Student: The target is the PadR family transcriptional regulator from an unclassified Schaalia, and the binder is a small single-chain protein.

Target: MRLALLSLLAEESGSGYALIKRIEEKTGGVWRTSPGSVYPTLSQLVDEGFIVALPTGGGRNDFEVTDAGREFVEENTEKIASIWAGDSDDFEGAKALRHAAHTLLGKVRELGVEGTPEQIAEATKRLNALATEIGEIQRLAELSTGWKSIEYSRQRGRQVVSDGSSAPLG

Starting binder: SLRRELERRFHYFFPDADGDYEPPLARLVESFEADDITTFIDTMRSALLKQFGLMSPDDAELFARDFYYEVAAYFNQ

All the poses and outcomes we discuss are computed by a model; nothing has been measured at the bench. The first design makes two changes, glutamate 5 to arginine and phenylalanine 63 to tyrosine. How does it compare with the starting binder?

Tutor: The pair is predicted to be damaging, so the starting binder remains the parent. Residue 5, on the binder's first helix, has no steady target contact before or after. Phe63, on the fourth helix, lies against the target's Tyr17, Ile20, Pro35 and Tyr39. Tyr63 keeps the first three but loses Tyr39, and the pose shifts. Perhaps the added hydroxyl suits this largely nonpolar spot poorly, but the two changes were not separated.

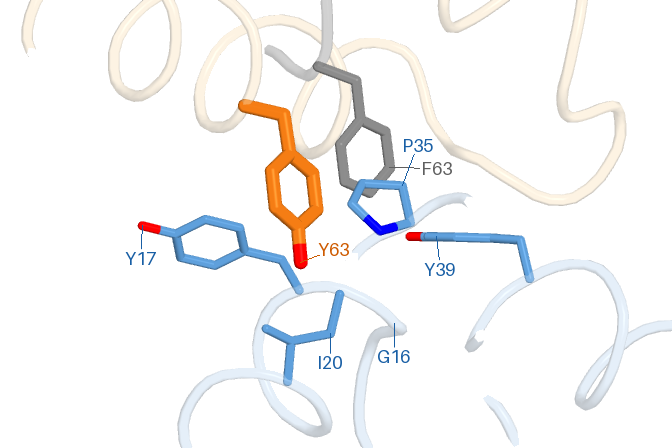
Close-up of phenylalanine 63 to tyrosine, old side chain gray, new one orange, and target residues Gly16, Tyr17, Ile20, Pro35 and Tyr39 blue. Only one of the repeated predictions is pictured each time, with dashes for its possible hydrogen bonds; some don't hold up in repeat predictions, and the text doesn't count them.

Student: Next, from the same parent, arginine 8 to methionine. That swaps a charged side chain for a nonpolar one on the first helix. Does it matter?

Tutor: It is predicted to be tolerated, with binding about the same, and the parent stays. Neither Arg8 nor Met8 holds a steady contact with the target, though the pose moves a little. A side chain that takes no part in the interface probably has little to lose there.

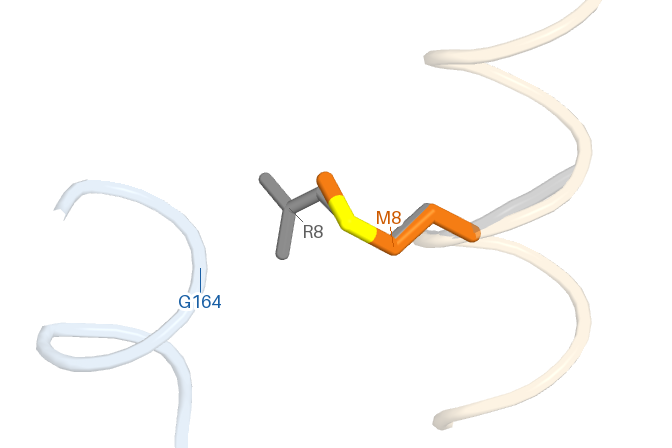
Close-up of arginine 8 to methionine, with the old binder laid onto the new pose and target residue Gly164 drawn.

Student: Now two changes at once: phenylalanine 13 to methionine on the first helix, and leucine 54 to valine in the loop before the fourth. Both stay nonpolar. What happens?

Tutor: Together they are predicted to be damaging, and the parent is kept. Phe13 touches the target's Pro35 and shares a backbone-to-backbone hydrogen bond with Gly36; Met13 keeps only the proline. Leu54 sits among Tyr39, Leu42, Ser43 and Phe63. Val54 holds on to Tyr39 and Phe63, and its backbone gains a hydrogen bond to Asn61, but Leu42 and Ser43 are lost. Binder residues Ser56 and Asp58 also lose their packing against Arg60. The shorter valine may fill its site less well, though the methionine could share the blame.

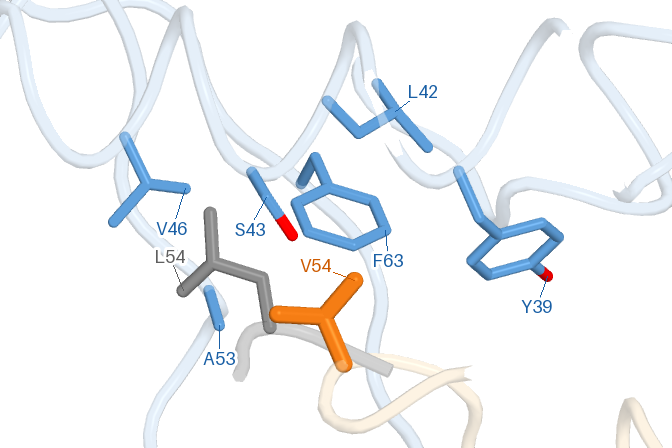
Close-up of leucine 54 to valine, with target residues Tyr39, Leu42, Ser43, Val46, Ala53 and Phe63 drawn.

Student: What about arginine 8 to glutamine together with alanine 73 to glutamate, near the end of the fourth helix?

Tutor: This design is predicted to be tolerated: no real change, and no new parent. Neither position has a steady target contact in either version. The pose shifts, and Ser56 and Asp58 again lose their packing against the target's Arg60. Since the prediction holds level here, losing that packing need not be costly by itself.

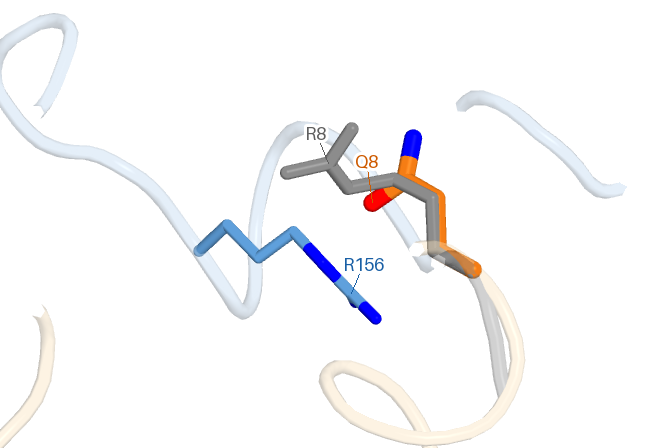
Close-up of arginine 8 to glutamine, with the old binder laid onto the new pose and target residue Arg156 drawn.

Student: The next design has a single change, phenylalanine 52 to tyrosine, in the loop after the third helix. It adds a hydroxyl to an aromatic ring. Better or worse?

Tutor: It is predicted to be advantageous, and this design becomes the new parent, carrying Tyr52. Phe52 rests on the target's Pro35, Gly36, Tyr39 and Pro40, and Tyr52 touches the same four. The pose shifts, and the binder's Leu48 picks up a contact with Pro35. Tyrosine keeps the aromatic ring, which may be why the old contacts survive, but the contacts don't show clearly where the gain comes from.

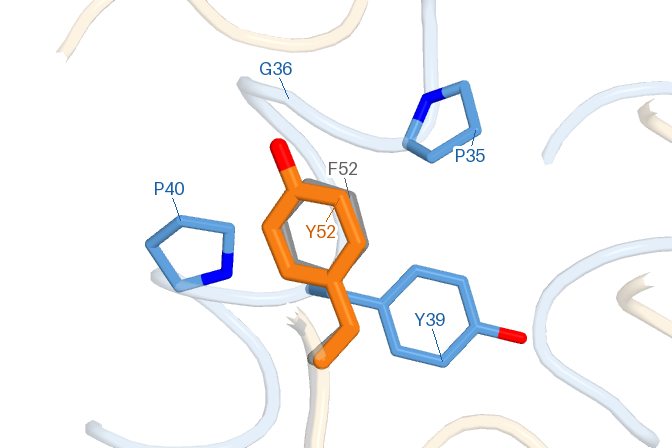
Close-up of phenylalanine 52 to tyrosine, with target residues Pro35, Gly36, Tyr39 and Pro40 drawn.

Student: With Tyr52 in place, the next design changes two neighbours on the first helix: tyrosine 12 to phenylalanine and phenylalanine 13 to aspartate. What is the prediction?

Tutor: The pair is predicted to be tolerated, roughly level with the parent, which stays. That is surprising given the contacts. Tyr12's side chain hydrogen-bonds to the backbone of the target's Arg32, its backbone bonds to Ser34, and it packs against Ser34 too. Phe13 touches Pro35. After the changes neither residue has a steady contact, and the pose shifts. The contacts alone don't explain why nothing is lost overall.

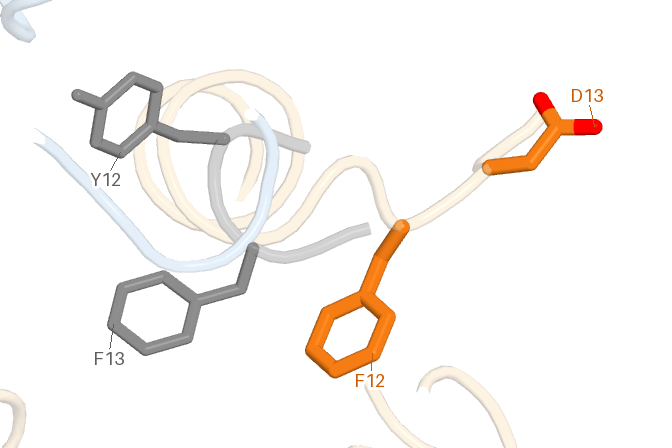
Close-up of tyrosine 12 to phenylalanine and phenylalanine 13 to aspartate, with the old binder laid onto the new pose and no target residue close enough to draw.

Student: Now methionine 55 to alanine in the loop, with phenylalanine 63 to leucine on the fourth helix. Both side chains shrink but stay nonpolar. How does that turn out?

Tutor: The combination is predicted to be advantageous, so the parent now carries Tyr52, Ala55 and Leu63. Met55 lies against the target's Pro35 and Tyr39; Ala55 keeps only Tyr39. Leu63 keeps Tyr17, Pro35 and Tyr39 but gives up Ile20. Elsewhere, Phe13 regains its backbone hydrogen bond with Gly36, while Leu54 loses its contact with Tyr39 and its backbone bond to Asn61. Smaller nonpolar side chains may simply fit more comfortably here, but the credit can't be divided between them.

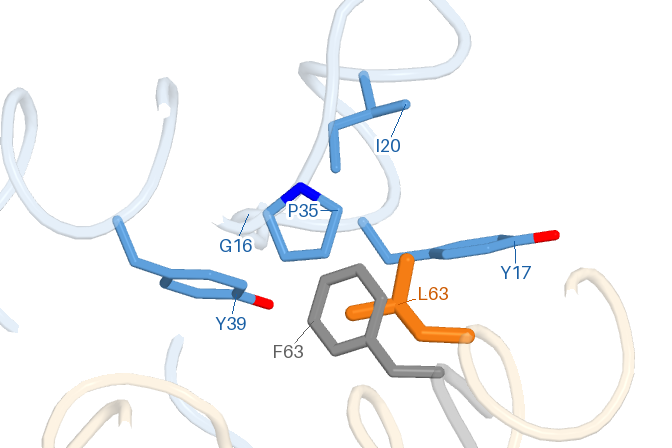
Close-up of phenylalanine 63 to leucine, with target residues Gly16, Tyr17, Ile20, Pro35 and Tyr39 drawn.

Student: From that parent, valine 71 to isoleucine, further along the fourth helix. Does the extra carbon help?

Tutor: The change is predicted to be neutral, and the parent is unchanged. Neither Val71 nor Ile71 makes a steady contact with the target, so a slightly larger nonpolar side chain probably has nothing there to improve.

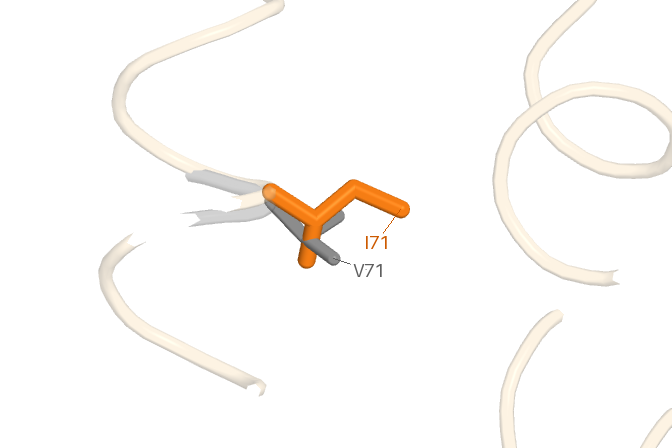
Close-up of valine 71 to isoleucine, with the old binder laid onto the new pose and no target residue close enough to draw.

Student: The earlier pair comes back on the new parent: tyrosine 12 to phenylalanine with phenylalanine 13 to aspartate. Is the answer the same?

Tutor: No, here the pair is predicted to be severely damaging, and the parent stays. Tyr12's hydrogen bonds to Arg32 and Ser34 disappear, along with its packing on Ser34, and Phe12 lies against the target's Arg156 instead. Asp13 keeps the backbone bond with Gly36 but not the contact with Pro35. Losing polar and nonpolar contacts together may be what hurts. The same pair was tolerated before, so its effect depends on the rest of the binder.

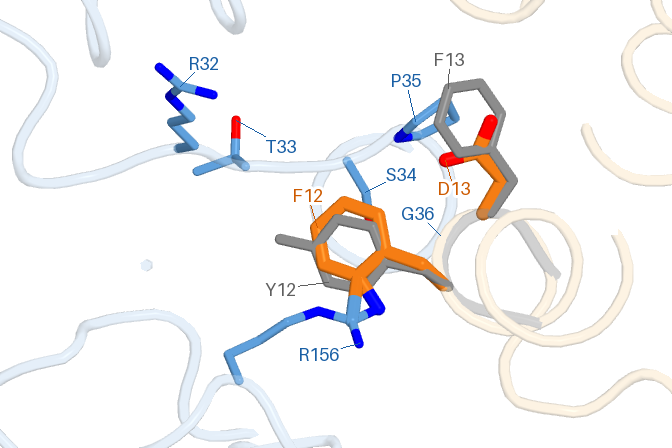
Close-up of tyrosine 12 to phenylalanine and phenylalanine 13 to aspartate, with the old binder laid onto the new pose and target residues Arg32, Thr33, Ser34, Pro35, Gly36 and Arg156 drawn.

Student: Then let's isolate one half: phenylalanine 13 to aspartate, with Tyr12 left alone. What does it do?

Tutor: Alone, it is predicted to be tolerated, and the parent doesn't change. Asp13 still touches the target's Pro35 and keeps the backbone bond with Gly36, just as Phe13 does. That bond doesn't involve the side chain, which may help explain why the swap is harmless. So aspartate 13 by itself doesn't account for the pair's collapse.

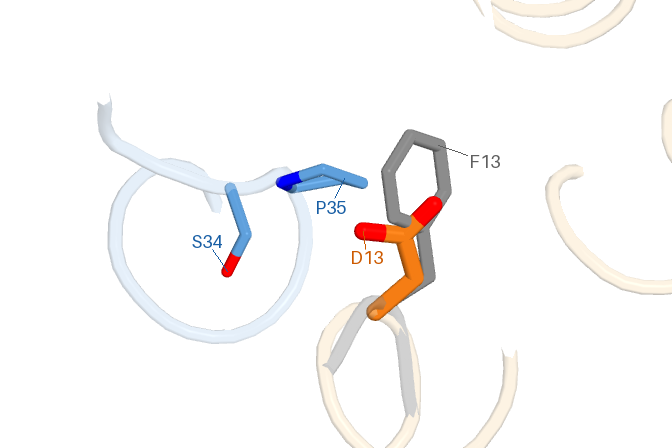
Close-up of phenylalanine 13 to aspartate, with the old binder laid onto the new pose and target residues Ser34 and Pro35 drawn.

Student: And tyrosine 12 to phenylalanine with Phe13 kept? This design also takes glutamine 51 to arginine, at the third helix.

Tutor: That too is predicted to be tolerated, with no new parent. Phe12 loses the side-chain hydrogen bond to Arg32's backbone, but its own backbone still bonds to Ser34, and it packs against Thr33 and Ser34. Residue 51 has no steady contact either way. The pose shifts slightly. The retained contacts may make up for the missing hydroxyl.

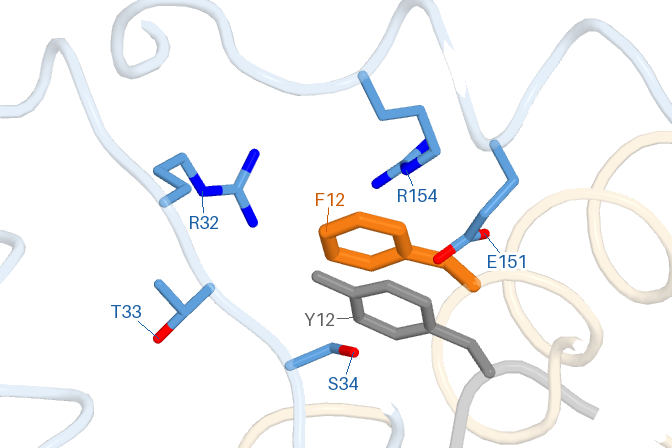
Close-up of tyrosine 12 to phenylalanine, with target residues Arg32, Thr33, Ser34, Glu151 and Arg154 drawn.

Student: Next, aspartate 58 to asparagine, at the start of the fourth helix. The size hardly changes, but the negative charge goes. Does that matter?

Tutor: It is predicted to be severely damaging, and the parent is kept. In the parent, Asp58 only grazes the target's Gly58, Gly59 and Arg60. Asn58 has no steady contact, and the binder settles into a different pose. Losing a negative charge near the positive Arg60 is a plausible cause, though such light contacts don't fully explain so large a drop.

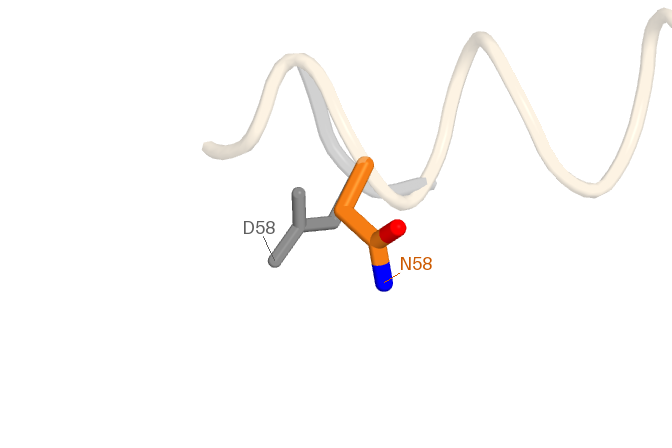
Close-up of aspartate 58 to asparagine, with the old binder laid onto the new pose and no target residue close enough to draw.

Student: Tyrosine 12 to phenylalanine appears again, now with serine 31 to alanine on the second helix. What is the outcome?

Tutor: The design is predicted to be tolerated, and the parent stands. Phe12 again gives up the side-chain bond to Arg32's backbone while keeping its backbone bond to Ser34 and its packing there. Residue 31 doesn't touch the target steadily in either form. Once more, the aromatic ring seems to be enough at position 12 when Phe13 is present.

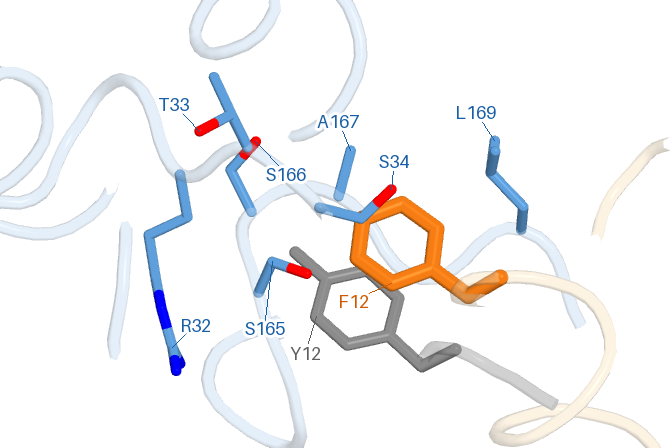
Close-up of tyrosine 12 to phenylalanine, with target residues Arg32, Thr33, Ser34, Ser165, Ser166, Ala167 and Leu169 drawn.

Student: And serine 31 to alanine alone?

Tutor: Also predicted to be tolerated, with the parent unchanged. Neither side chain has a steady target contact, so losing a small hydroxyl there probably costs the interface nothing.

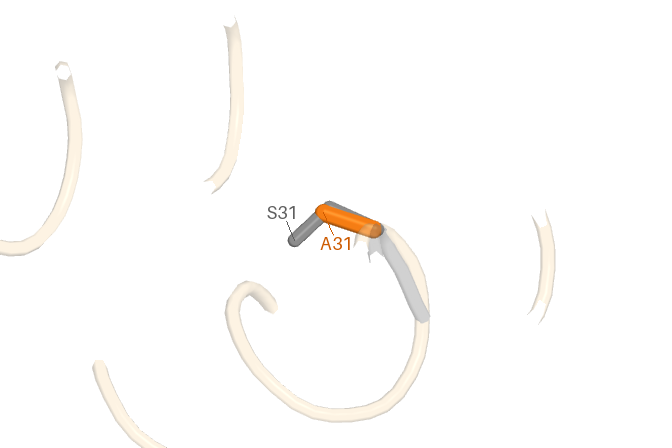
Close-up of serine 31 to alanine, with the old binder laid onto the new pose and no target residue close enough to draw.

Student: Now leucine 54 to tyrosine in the loop, with aspartate 59 to glutamate on the fourth helix. One side chain gains a ring, the other only length. How do they fare?

Tutor: Together they are predicted to be damaging, so the parent holds. Leu54 touches the target's Leu42, Ser43 and Phe63. Tyr54 loses Leu42 but reaches Tyr39 and Ala53, and its backbone bonds to Asn61. Asp59's side chain bonds to Ser15, Tyr39 and the backbones of Gly16 and Tyr17; Glu59 keeps only Ser15 and Tyr17's backbone. Binder residues Ser56 and Pro57 also lose contacts, with Asn61 and Gly59. Glutamate's extra length may disturb a well-fitted acid, but the tyrosine could be responsible too.

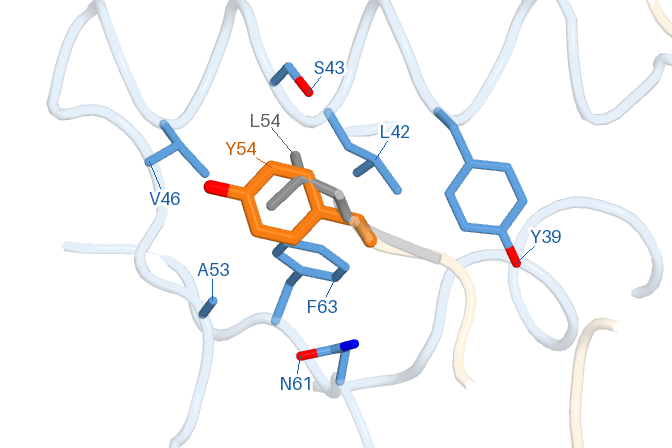
Close-up of leucine 54 to tyrosine, with target residues Tyr39, Leu42, Ser43, Val46, Ala53, Asn61 and Phe63 drawn.

Student: So which design comes out on top overall?

Tutor: The one carrying Tyr52, Ala55 and Leu63, which is predicted to bind better than the starting binder.

Final binder: SLRRELERRFHYFFPDADGDYEPPLARLVESFEADDITTFIDTMRSALLKQYGLASPDDAELLARDFYYEVAAYFNQ

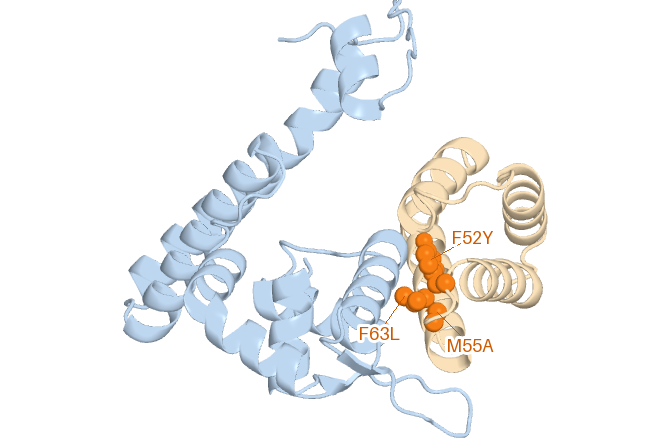
The whole final complex, target pale blue and binder pale orange, with the side chains that differ from the start as orange spheres.

Student: What does this target want from a binder?

Tutor: The predictions favor nonpolar and aromatic side chains over the target's Tyr17, Pro35 and Tyr39. Tyrosine at 52 is the clearest gain, since it was tested alone. Leucine at 63 and alanine at 55 look good as a pair; tyrosine at 63 is best avoided, though it was tried only alongside a change at 5. At 54, keep leucine: valine and tyrosine both appeared in weaker designs, each with a partner that may share the blame.

Around that patch, the predictions favor acids. Keep aspartate at 58, where removing the charge alone was severely damaging. Aspartate at 59 makes several hydrogen bonds, and glutamate there belonged to a weaker pair. Asp66 pairs with the target's Lys21 and Glu70 with its Arg32; neither was varied, so keeping them is simply the cautious choice.

At 12 and 13, phenylalanine and aspartate are each tolerated when the neighbour is kept, but avoid combining them in the final binder. Positions 8, 31 and 71 lie outside the steady contacts and accept the changes tried, as do 51 and 73 in combination, so they offer freedom rather than an obvious route to tighter predicted binding.